# Redesigning a helical minibinder against a bacterial transcriptional regulator

The target is a transcriptional regulator from Parasutterella, possibly one domain of it.

Target sequence: MRNIKTKRYVKIAMKLKHYFEKHPEISQKHLAEQLGVTPEFVSMLVTGKRTGSIEKCILIEELTNGEVTVEDLRPQNSWNKMRNNLLRRMINQ

Starting binder: PTIREMEREVERALREVERLIRHPRLNPSVRAELEFYYRFAKELFDIAKRLRRRGDEIVARAILRYLKGILDLMRAVAERNM

This is the structural model for those sequences.
């Protein structure tokens, strides 16, 4: 159980961490300002120590132009795959 | 579009999805899944309305756009599975 939980947190951190690595012109402080949170909170999202509220996660998806999705940021929620599940139903007959 | 127009559009989409979920020909497995997502969508819509009333329109608009996309997809899935 611990290993599975650790793997999921690493996955979350990789997506947001990768975003900042791919876009060095964008700082965690700048994103924090846009979200109305502290830079420390963004750092915790990047390291996977915290999960953002649904409204913050939706705003992050928009601010990153879809590169970091709500699904990436909230893998633990029961509806976290909602969009992907619906899309699969549209593809699969 | 204004935030009030976006809110009305999402409200209409919610009503349409609710109607489709209740349709007697809808596949029961799909109905159960869509009922679950519909409850989440309603909760999120309430959050957006509260944020709009507080003047936090940037976040409220983001939520309304996200909801419209989800609800359109839910409607399409429901229509395909009758």
């Amino acid at each position: 159980m611990r290993n599975i939980k650790t793997k999921r947190y690493v996955k979350i951190a990789m997506k947001l961490k990768h975003y900042f690595e791919k876009h060095p012109e964008i700082s965690q402080k700048h994103l924090a300002e846009q979200l109305g949170v502290t830079p420390e909170f963004v750092s915790m999202l990047v390291t996977g120590k915290r999960t953002g509220s649904i409204e913050k996660c939706i705003l992050i998806e928009e601010l990153t132009n879809g590169e970091v999705t709500v699904e990436d940021l909230r893998p633990q929620n029961s509806w976290n795959k909602m969009r992907n599940n619906l899309l699969r139903r549209m593809i699969n007959q | 579009p204004t935030i009030r127009e976006m809110e009305r559009e999402v409200e209409r989409a919610l009503r349409e999805v609710e109607r489709l979920i209740r349709h007697p020909r809808l596949n029961p497995s799909v109905r159960a899944e869509l009922e679950f997502y519909y409850r989440f969508a309603k909760e999120l819509f309430d959050i957006a309305k509260r944020l709009r009333r507080r003047g936090d329109e940037i976040v409220a608009r983001a939520i309304l756009r996200y909801l419209k996309g989800i609800l359109d997809l839910m409607r399409a899935v429901a229509e395909r599975n009758m």

Every structure and binding outcome here is computed, with binding judged by a model's score for the interface; nothing is measured.

## L51R, I58P, V59T, R80M

It seems that the L51R, I58P, V59T, R80M variant binds the target more strongly than the starting design, by prediction. All four edits carry forward, making this the current lead. On helix 2, Leu51 touches nothing on the target, whereas Arg51 forms a salt bridge with target Glu55, despite sitting near the like-charged Lys56. On helix 3, Met80 keeps contact with target Met90 and adds Gln93, while residues 58 and 59 make only slight contacts. The new charge pair may help, but the four edits are not separated.

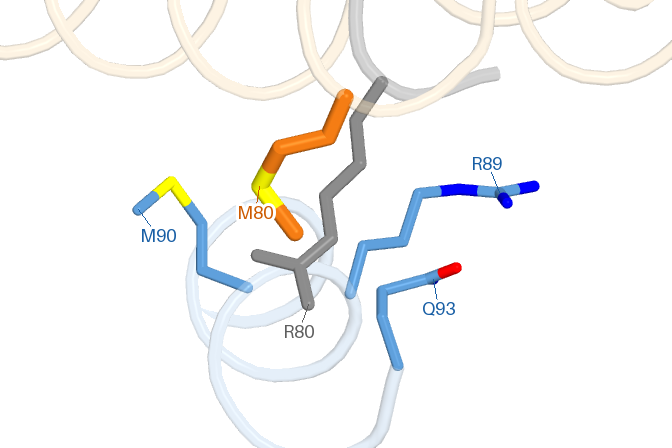
Close-up of R80M, with the old side chain in gray, the new one in orange and target residues Arg89, Met90 and Gln93 in blue. Here and below, any dashes link polar atoms that lie close in one sampled model; the discussion ignores those that don't recur across predictions.

## T59N, A62D, I63T, R65E

T59N, A62D, I63T, R65E: a far worse binder than the current lead, the model predicts. All four positions lie on helix 3, facing an acidic stretch of the target. In the lead, Ala62 and Ile63 rest against Ile58 and their acidic neighbors, and Arg65 pairs with target Glu62. After the edits, none of the four residues keeps a steady contact, and the binder shifts in its predicted pose. Two new acids opposite Glu55 and Glu62 probably repel the target.

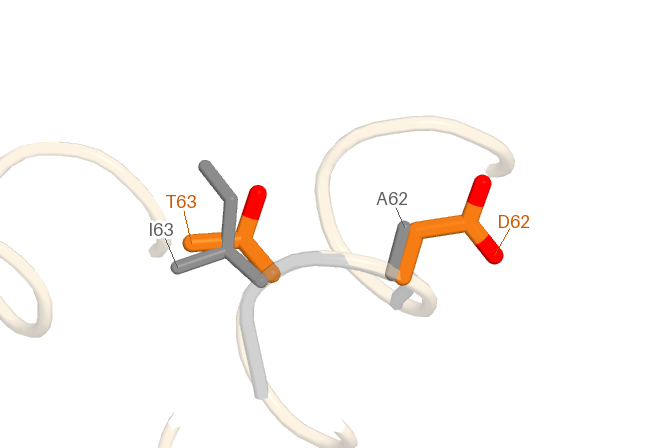
Close-up of A62D and I63T, with the old binder laid onto the new pose and no target residue close enough to be drawn.

## Y37M, R51Y, L73M, A76F

Quick pass on Y37M, R51Y, L73M, A76F: this seems to hurt predicted binding badly. On helix 2, Tyr37 leans on target Met82 and Leu86 and hydrogen-bonds to Asn85; Met37 finds plenty of nonpolar contact but loses that bond. Tyr51 still reaches target Glu55, now through a hydrogen bond instead of a salt bridge. On helix 3, Met73 and Phe76 keep their predecessors' contacts. The loss of polar pairing is a plausible cause, since greasy contact is not in short supply.

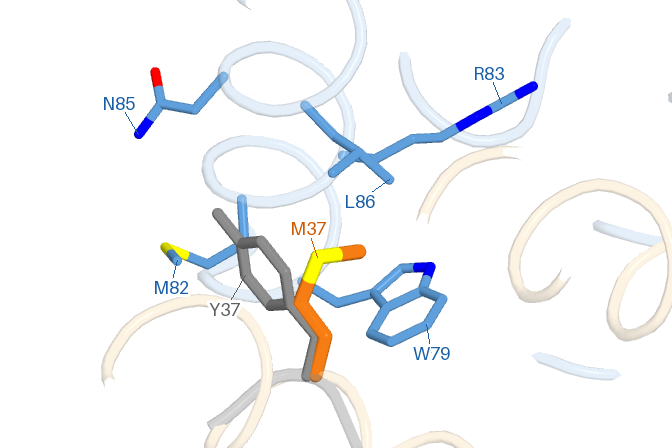
Close-up of Y37M with target residues Trp79, Met82, Arg83, Asn85 and Leu86.

## V30Y, E33D, F40I, A62V

Binding after V30Y, E33D, F40I, A62V is predicted to be far weaker than the current lead's. The model finds no dependable placement for this variant, so its new contacts can't be read. What is at stake is clear from the lead: on helix 2, Glu33 pairs with target Arg89 and Phe40 sits among Ile54, Trp79 and Met82, while on helix 3 the small Ala62 fits against Ile58, Leu59 and Glu62. Which edit does the damage remains open.

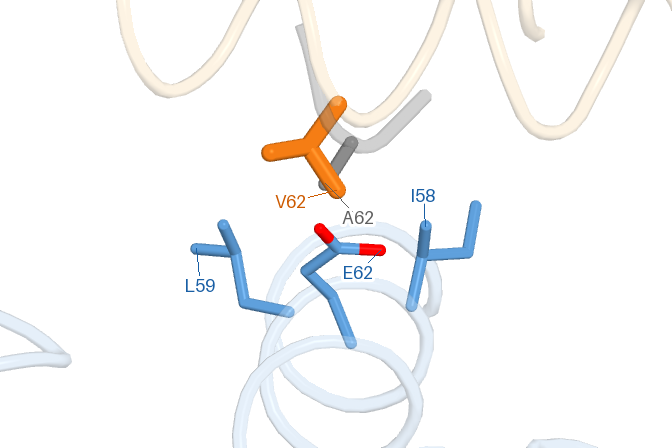
Close-up of A62V with target residues Ile58, Leu59 and Glu62.

## F36N, Y37L, L44I, Y66F

It seems that the F36N, Y37L, L44I, Y66F variant binds the target less strongly than the current lead, as modelled. On helix 2, Asn36 trades Trp79 for Met82, Leu37 keeps Met82 and Leu86 but not the hydrogen bond to Asn85, and Ile44 keeps Ile54 but leaves Ile58. On helix 3, Phe66 retains all of Tyr66's target contacts and adds Glu61. The missing hydrogen bond at position 37 may contribute, as leucine's side chain cannot make one.

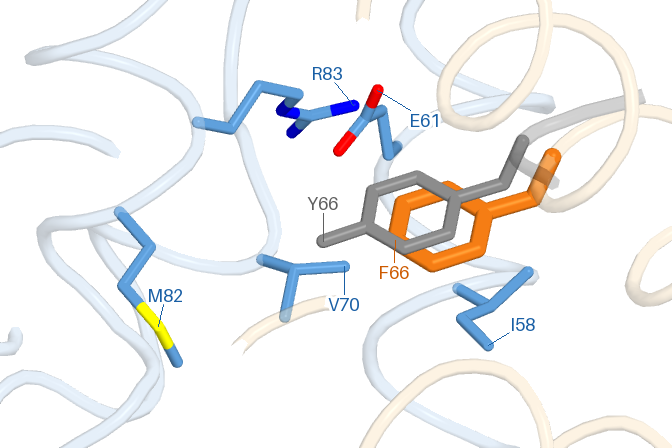
Close-up of Y66F with target residues Ile58, Glu61, Val70, Met82 and Arg83.

## F36N, P58D, A62I, Y66L

F36N, P58D, A62I, Y66L: a far worse binder by prediction. Again the model gives no trustworthy pose. In the lead, Phe36 on helix 2 lies against target Trp79, and on helix 3 Ala62 and Tyr66 both reach Ile58, with Pro58 only grazing Leu59. The edits put a polar residue, an acid and a bulkier side chain into this region and remove an aromatic ring, but without a reliable pose no single change can be blamed.

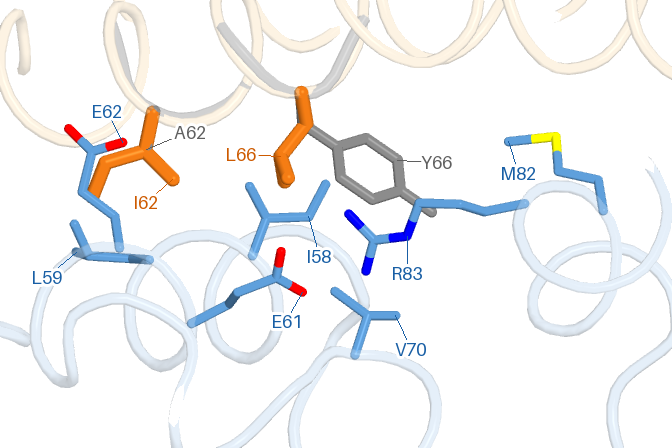
Close-up of Y66L and A62I, the variant laid onto the earlier design's pose, with target residues Ile58, Leu59, Glu61, Glu62, Val70, Met82 and Arg83.

## F40E, R51A, R52H, Y66F

Quick pass on F40E, R51A, R52H, Y66F: this seems to hurt predicted binding. On helix 2, Phe40 touches target Ile54, Trp79 and Met82, but Glu40 keeps only Trp79. Ala51 loses the salt bridge with Glu55, which binder Arg54 partly replaces with one of its own. Residue 52 faces no target residue before or after, and Phe66 on helix 3 matches Tyr66's contacts. A charged side chain likely suits the nonpolar surroundings of position 40 poorly.

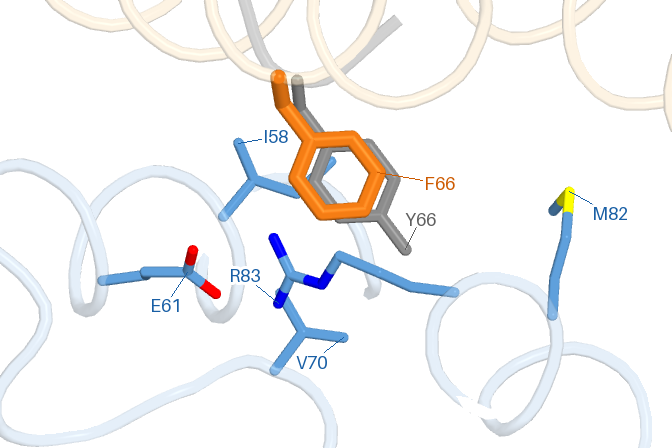
Close-up of Y66F with target residues Ile58, Glu61, Val70, Met82 and Arg83.

## E33R, Y37W, T59N, M74S

Binding after E33R, Y37W, T59N, M74S is far weaker, the model predicts, and the binder has no dependable placement. In the lead, Glu33 on helix 2 forms a salt bridge with target Arg89, Tyr37 holds Asn85, and Met74 on helix 3 rests on Leu86. Arg33 brings a positive charge to a site whose partner is also positive, so repulsion there is a reasonable suspicion, though the other edits could matter as much.

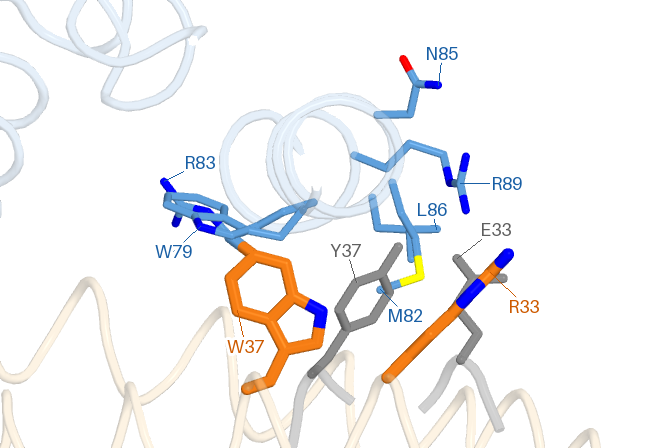
Close-up of Y37W and E33R with target residues Trp79, Met82, Arg83, Asn85, Leu86 and Arg89.

## F40Y, L44Y, A76F, N81L

It seems that the F40Y, L44Y, A76F, N81L variant binds the target less strongly than the current lead, again by prediction. On helix 2, Tyr40 keeps Trp79 and Met82 but drops Ile54, while Tyr44 swaps Ile58 for Trp79. On helix 3, Phe76 still meets Met90, and Leu81 gains Arg89 and Gln93. Elsewhere, Phe36 loses Trp79 and Tyr66 loses Arg83. The contacts are rearranged more than reduced, and they don't plainly explain the result.

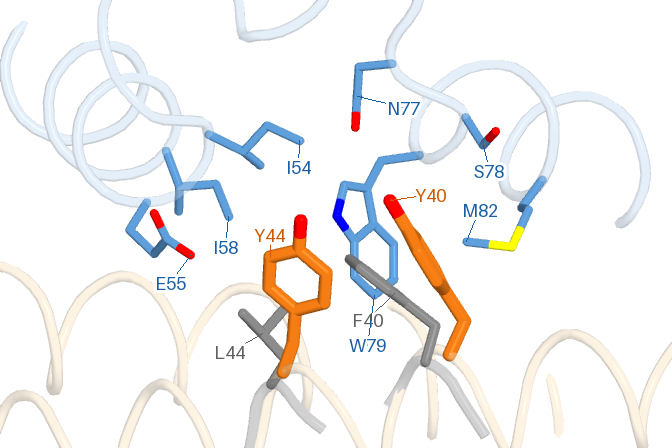
Close-up of F40Y and L44Y with target residues Ile54, Glu55, Ile58, Asn77, Ser78, Trp79 and Met82.

## F36W, I63L, R65Q, A76G

F36W, I63L, R65Q, A76G: a far worse binder, as computed. On helix 2, Trp36 loses target Trp79 and only grazes Ser78, so a larger ring brings no benefit. On helix 3, Leu63 keeps Glu55 and Ile58, Gly76 nearly loses Met90, and Gln65 replaces the salt bridge to Glu62 with a hydrogen bond. Giving up a positive charge opposite an acid is one likely cost.

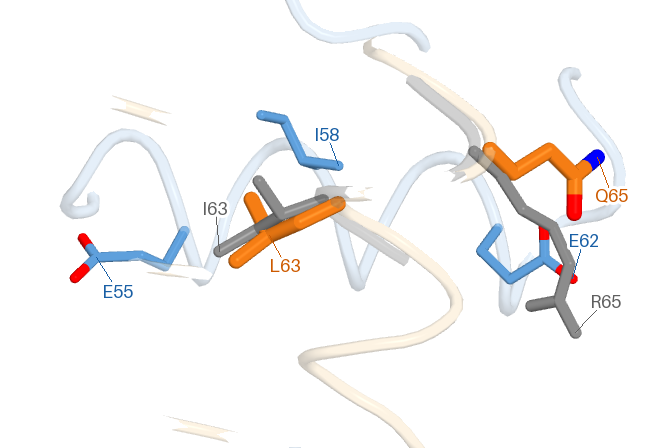
Close-up of I63L and R65Q with target residues Glu55, Ile58 and Glu62.

## E33F, F40Y, A62V, L73M

Quick pass on E33F, F40Y, A62V, L73M: this seems to hurt predicted binding severely. No reliable pose emerges, so only the lead's contacts can be discussed. Phe33 cannot form the salt bridge that Glu33 makes from helix 2 to target Arg89, which may be part of the problem. The other edits alter side chains that touch Trp79, Ile58 and Leu86, and their shares can't be separated.

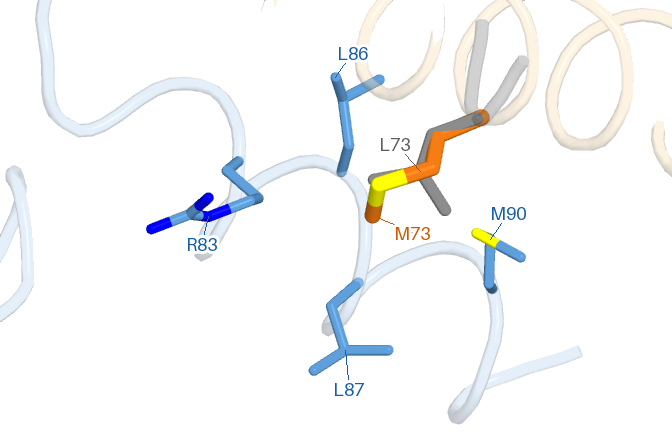
Close-up of L73M with target residues Arg83, Leu86, Leu87 and Met90.

## V30W, F36L, F40L, I70L

Binding after V30W, F36L, F40L, I70L is predicted to be far weaker. On helix 2, Trp30 gains target Leu86 and Arg89, yet Leu36 loses Trp79 altogether and Leu40 gives up Ile54. On helix 3, Leu70 keeps Met82 and Arg83. Two aromatic rings near Trp79 are gone, and aliphatic replacements may not make up for them, even with a new tryptophan nearby.

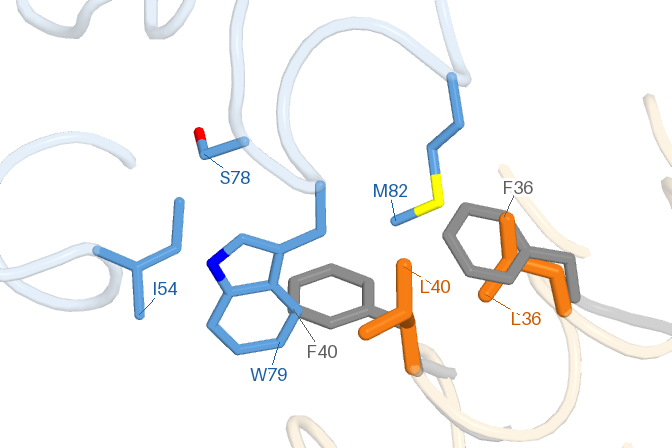
Close-up of F40L and F36L with target residues Ile54, Ser78, Trp79 and Met82.

## E33A, Y37H, I47V, M74F

It seems that the E33A, Y37H, I47V, M74F variant binds the target far less strongly than the current lead, in the model's estimate. On helix 2, Ala33 touches nothing, His37 exchanges Asn85 for a hydrogen bond to target Ser78, and Val47 still meets Glu55. On helix 3, Phe74 moves from Leu86 to Trp79. Losing the charge pair with Arg89 probably costs something, but much of the surrounding contact is reshuffled too.

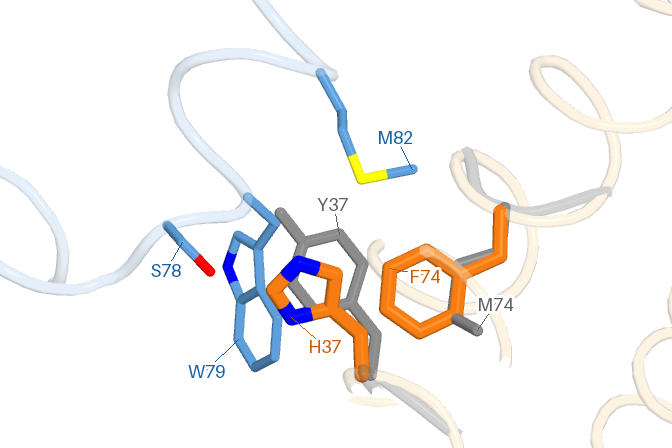
Close-up of Y37H and M74F, with the old binder laid onto the new pose and target residues Ser78, Trp79 and Met82.

## F36Y, R65K, I70P, M74Q

F36Y, R65K, I70P, M74Q: a far worse binder by prediction. Tyr36 on helix 2 only brushes Ser78. On helix 3, Lys65 preserves the salt bridge to target Glu62, Pro70 touches Trp79 and Met82, and Gln74 has only slight contact with Met82 and Leu86. Polar Gln74 is probably a poor match for that nonpolar pair, although the edits aren't tested apart.

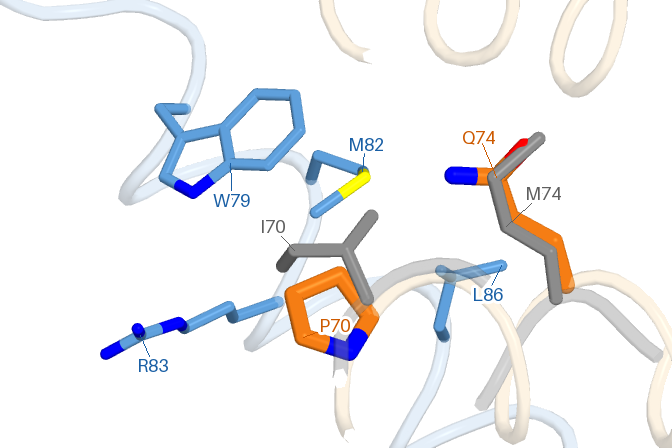
Close-up of I70P and M74Q with target residues Trp79, Met82, Arg83 and Leu86.

## F36E, Y66Q, I70P, L73A

Quick pass on F36E, Y66Q, I70P, L73A: this seems to help predicted binding, and all four edits carry forward into a new current lead. On helix 2, Glu36 gives up Trp79 for a salt bridge with target Lys81. On helix 3, Gln66 touches Ile58 and Trp79 and hydrogen-bonds to Glu62, while Pro70 and Ala73 keep Met82 and Leu86 with smaller footprints. The added polar pairing may outweigh the lost nonpolar contact, but no edit is isolated.

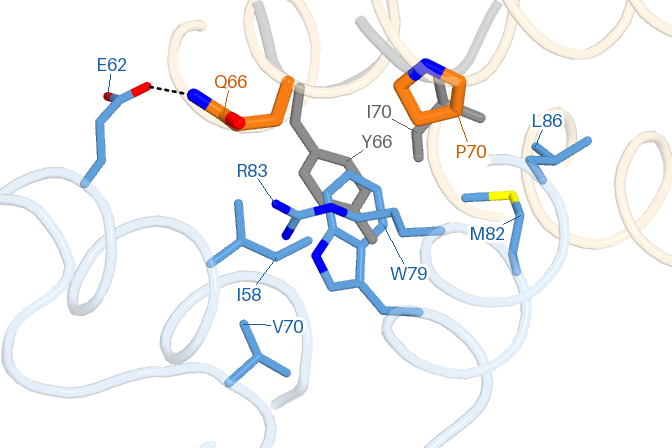
Close-up of Y66Q and I70P with target residues Ile58, Glu62, Val70, Trp79, Met82, Arg83 and Leu86.

## E33D, Y37L, R51K, R65L

Binding after E33D, Y37L, R51K, R65L is far weaker than the new lead's, the model predicts. On helix 2, Asp33 pairs with both Arg88 and Arg89, and Lys51 keeps its salt bridge to Glu55. Leu37, however, loses the hydrogen bond to Asn85, and on helix 3 Leu65 barely meets Glu62. Glu36 also lets go of Lys81. The lost polar and charged pairings are the likeliest cause.

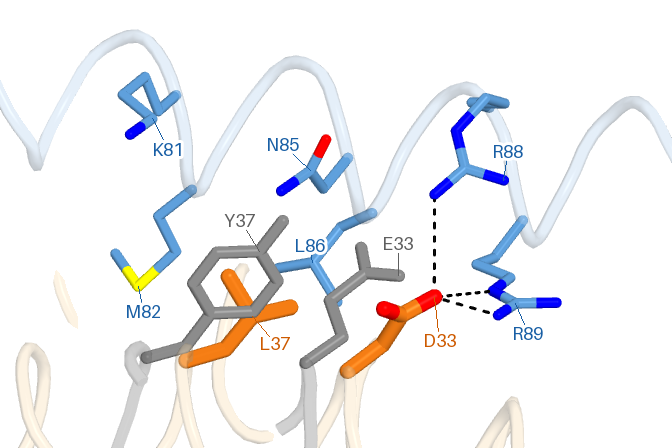
Close-up of Y37L and E33D with target residues Lys81, Met82, Asn85, Leu86, Arg88 and Arg89.

## E33D, L44I, R65G, A73E

It seems that the E33D, L44I, R65G, A73E variant binds the target far less strongly than the current lead, by prediction, with no trustworthy pose. In the lead, Leu44 on helix 2 touches Ile58 and Trp79, and on helix 3 Arg65 pairs with Glu62 while Ala73 rests on Leu86. Gly65 has no side chain to offer that acid, and Glu73 sets a charge beside a leucine; either could hurt.

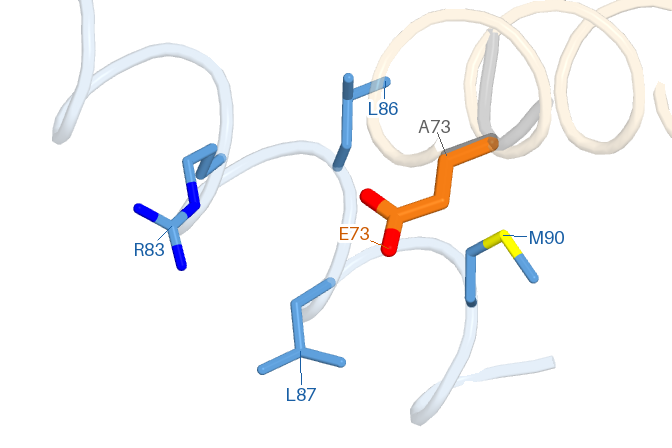
Close-up of A73E, the variant laid onto the earlier design's pose, with target residues Arg83, Leu86, Leu87 and Met90.

## R51H, P58I, A73L, M80A

R51H, P58I, A73L, M80A: a far worse binder, as modelled. On helix 2, His51 keeps Glu55 through a hydrogen bond but not the salt bridge. On helix 3, Ile58 gains firmer contact with Leu59 and Leu73 adds Leu87, while Ala80 loses Gln93. The weaker charge pairing at 51 and the shortened side chain at 80 are both candidates for the loss.

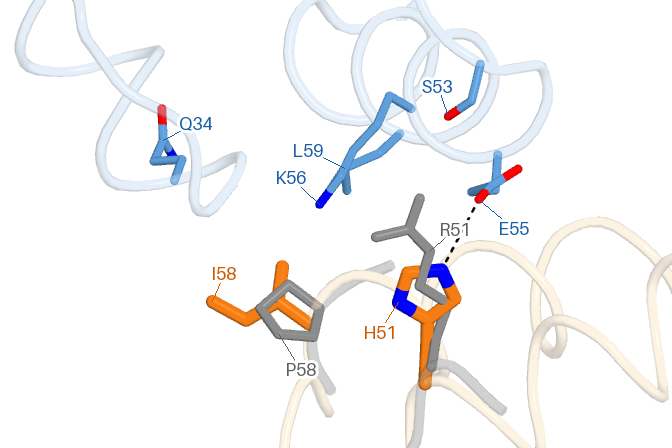
Close-up of R51H and P58I with target residues Gln34, Ser53, Glu55, Lys56 and Leu59.

## R4Y, P58I, I63V, A73L

Quick pass on R4Y, P58I, I63V, A73L: this seems binding-neutral by prediction, so the current lead stays. Residue 4, on helix 1, faces no target residue either way. On helix 3, Ile58 settles on Leu59, Val63 keeps Glu55, and Leu73 reaches Leu87 as well as Leu86. The extra nonpolar contact brings no predicted gain, and the contacts don't say why.

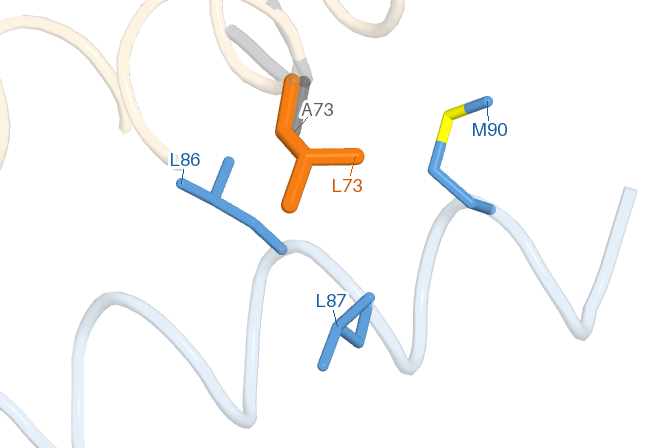
Close-up of A73L with target residues Leu86, Leu87 and Met90.

## The final design

The best design overall is the F36E, Y66Q, I70P, L73A variant, which also carries L51R, I58P, V59T and R80M. It is predicted to bind better than the start.

Final binder: PTIREMEREVERALREVERLIRHPRLNPSVRAELEEYYRFAKELFDIAKRRRRRGDEPTARAILRQLKGPLDAMRAVAEMNM

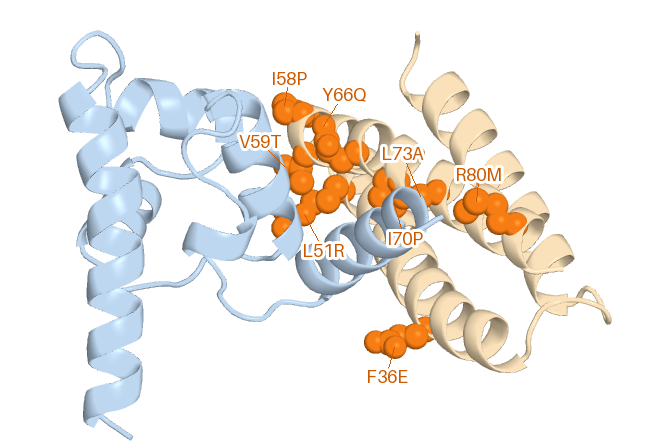
The whole final complex, with the target in pale blue, the binder in pale orange and the side chains that differ from the start as orange spheres.

## What this target wants from a binder

The predictions favor a binder that matches charges around a nonpolar center. Helix 2 carries much of this: an acid at 33 for target Arg89, tyrosine at 37 for Asn85, Met82 and Leu86, phenylalanine at 40 beside Trp79 and Met82, and arginine at 51 for Glu55. On helix 3, a positive residue at 65 answers Glu62, small alanine at 62 fits near Leu59, and methionines at 74 and 80 reach Met82, Leu86 and Gln93.

Every replacement tried at 33, 37, 40, 51, 62, 65 and 74 of a lead comes in a losing variant, but always alongside other edits, so these are leanings and not proofs. Even lysine, which keeps the charge pairs at 51 and 65, appears only in losers.

Some positions are more forgiving. At 36, glutamate facing Lys81 appears in a winner, while asparagine, tryptophan, leucine and tyrosine do not. Position 66 accepts glutamine, and 58, 63 and 73 tolerate modest nonpolar swaps in the neutral variant. Proline at 70 appears in both a loser and a winner, so its effect depends on its companions or is small.

What to avoid, the predictions suggest, is acid near Glu55 and Glu62, positive charge opposite Arg89, and trading polar pairings for more greasy surface.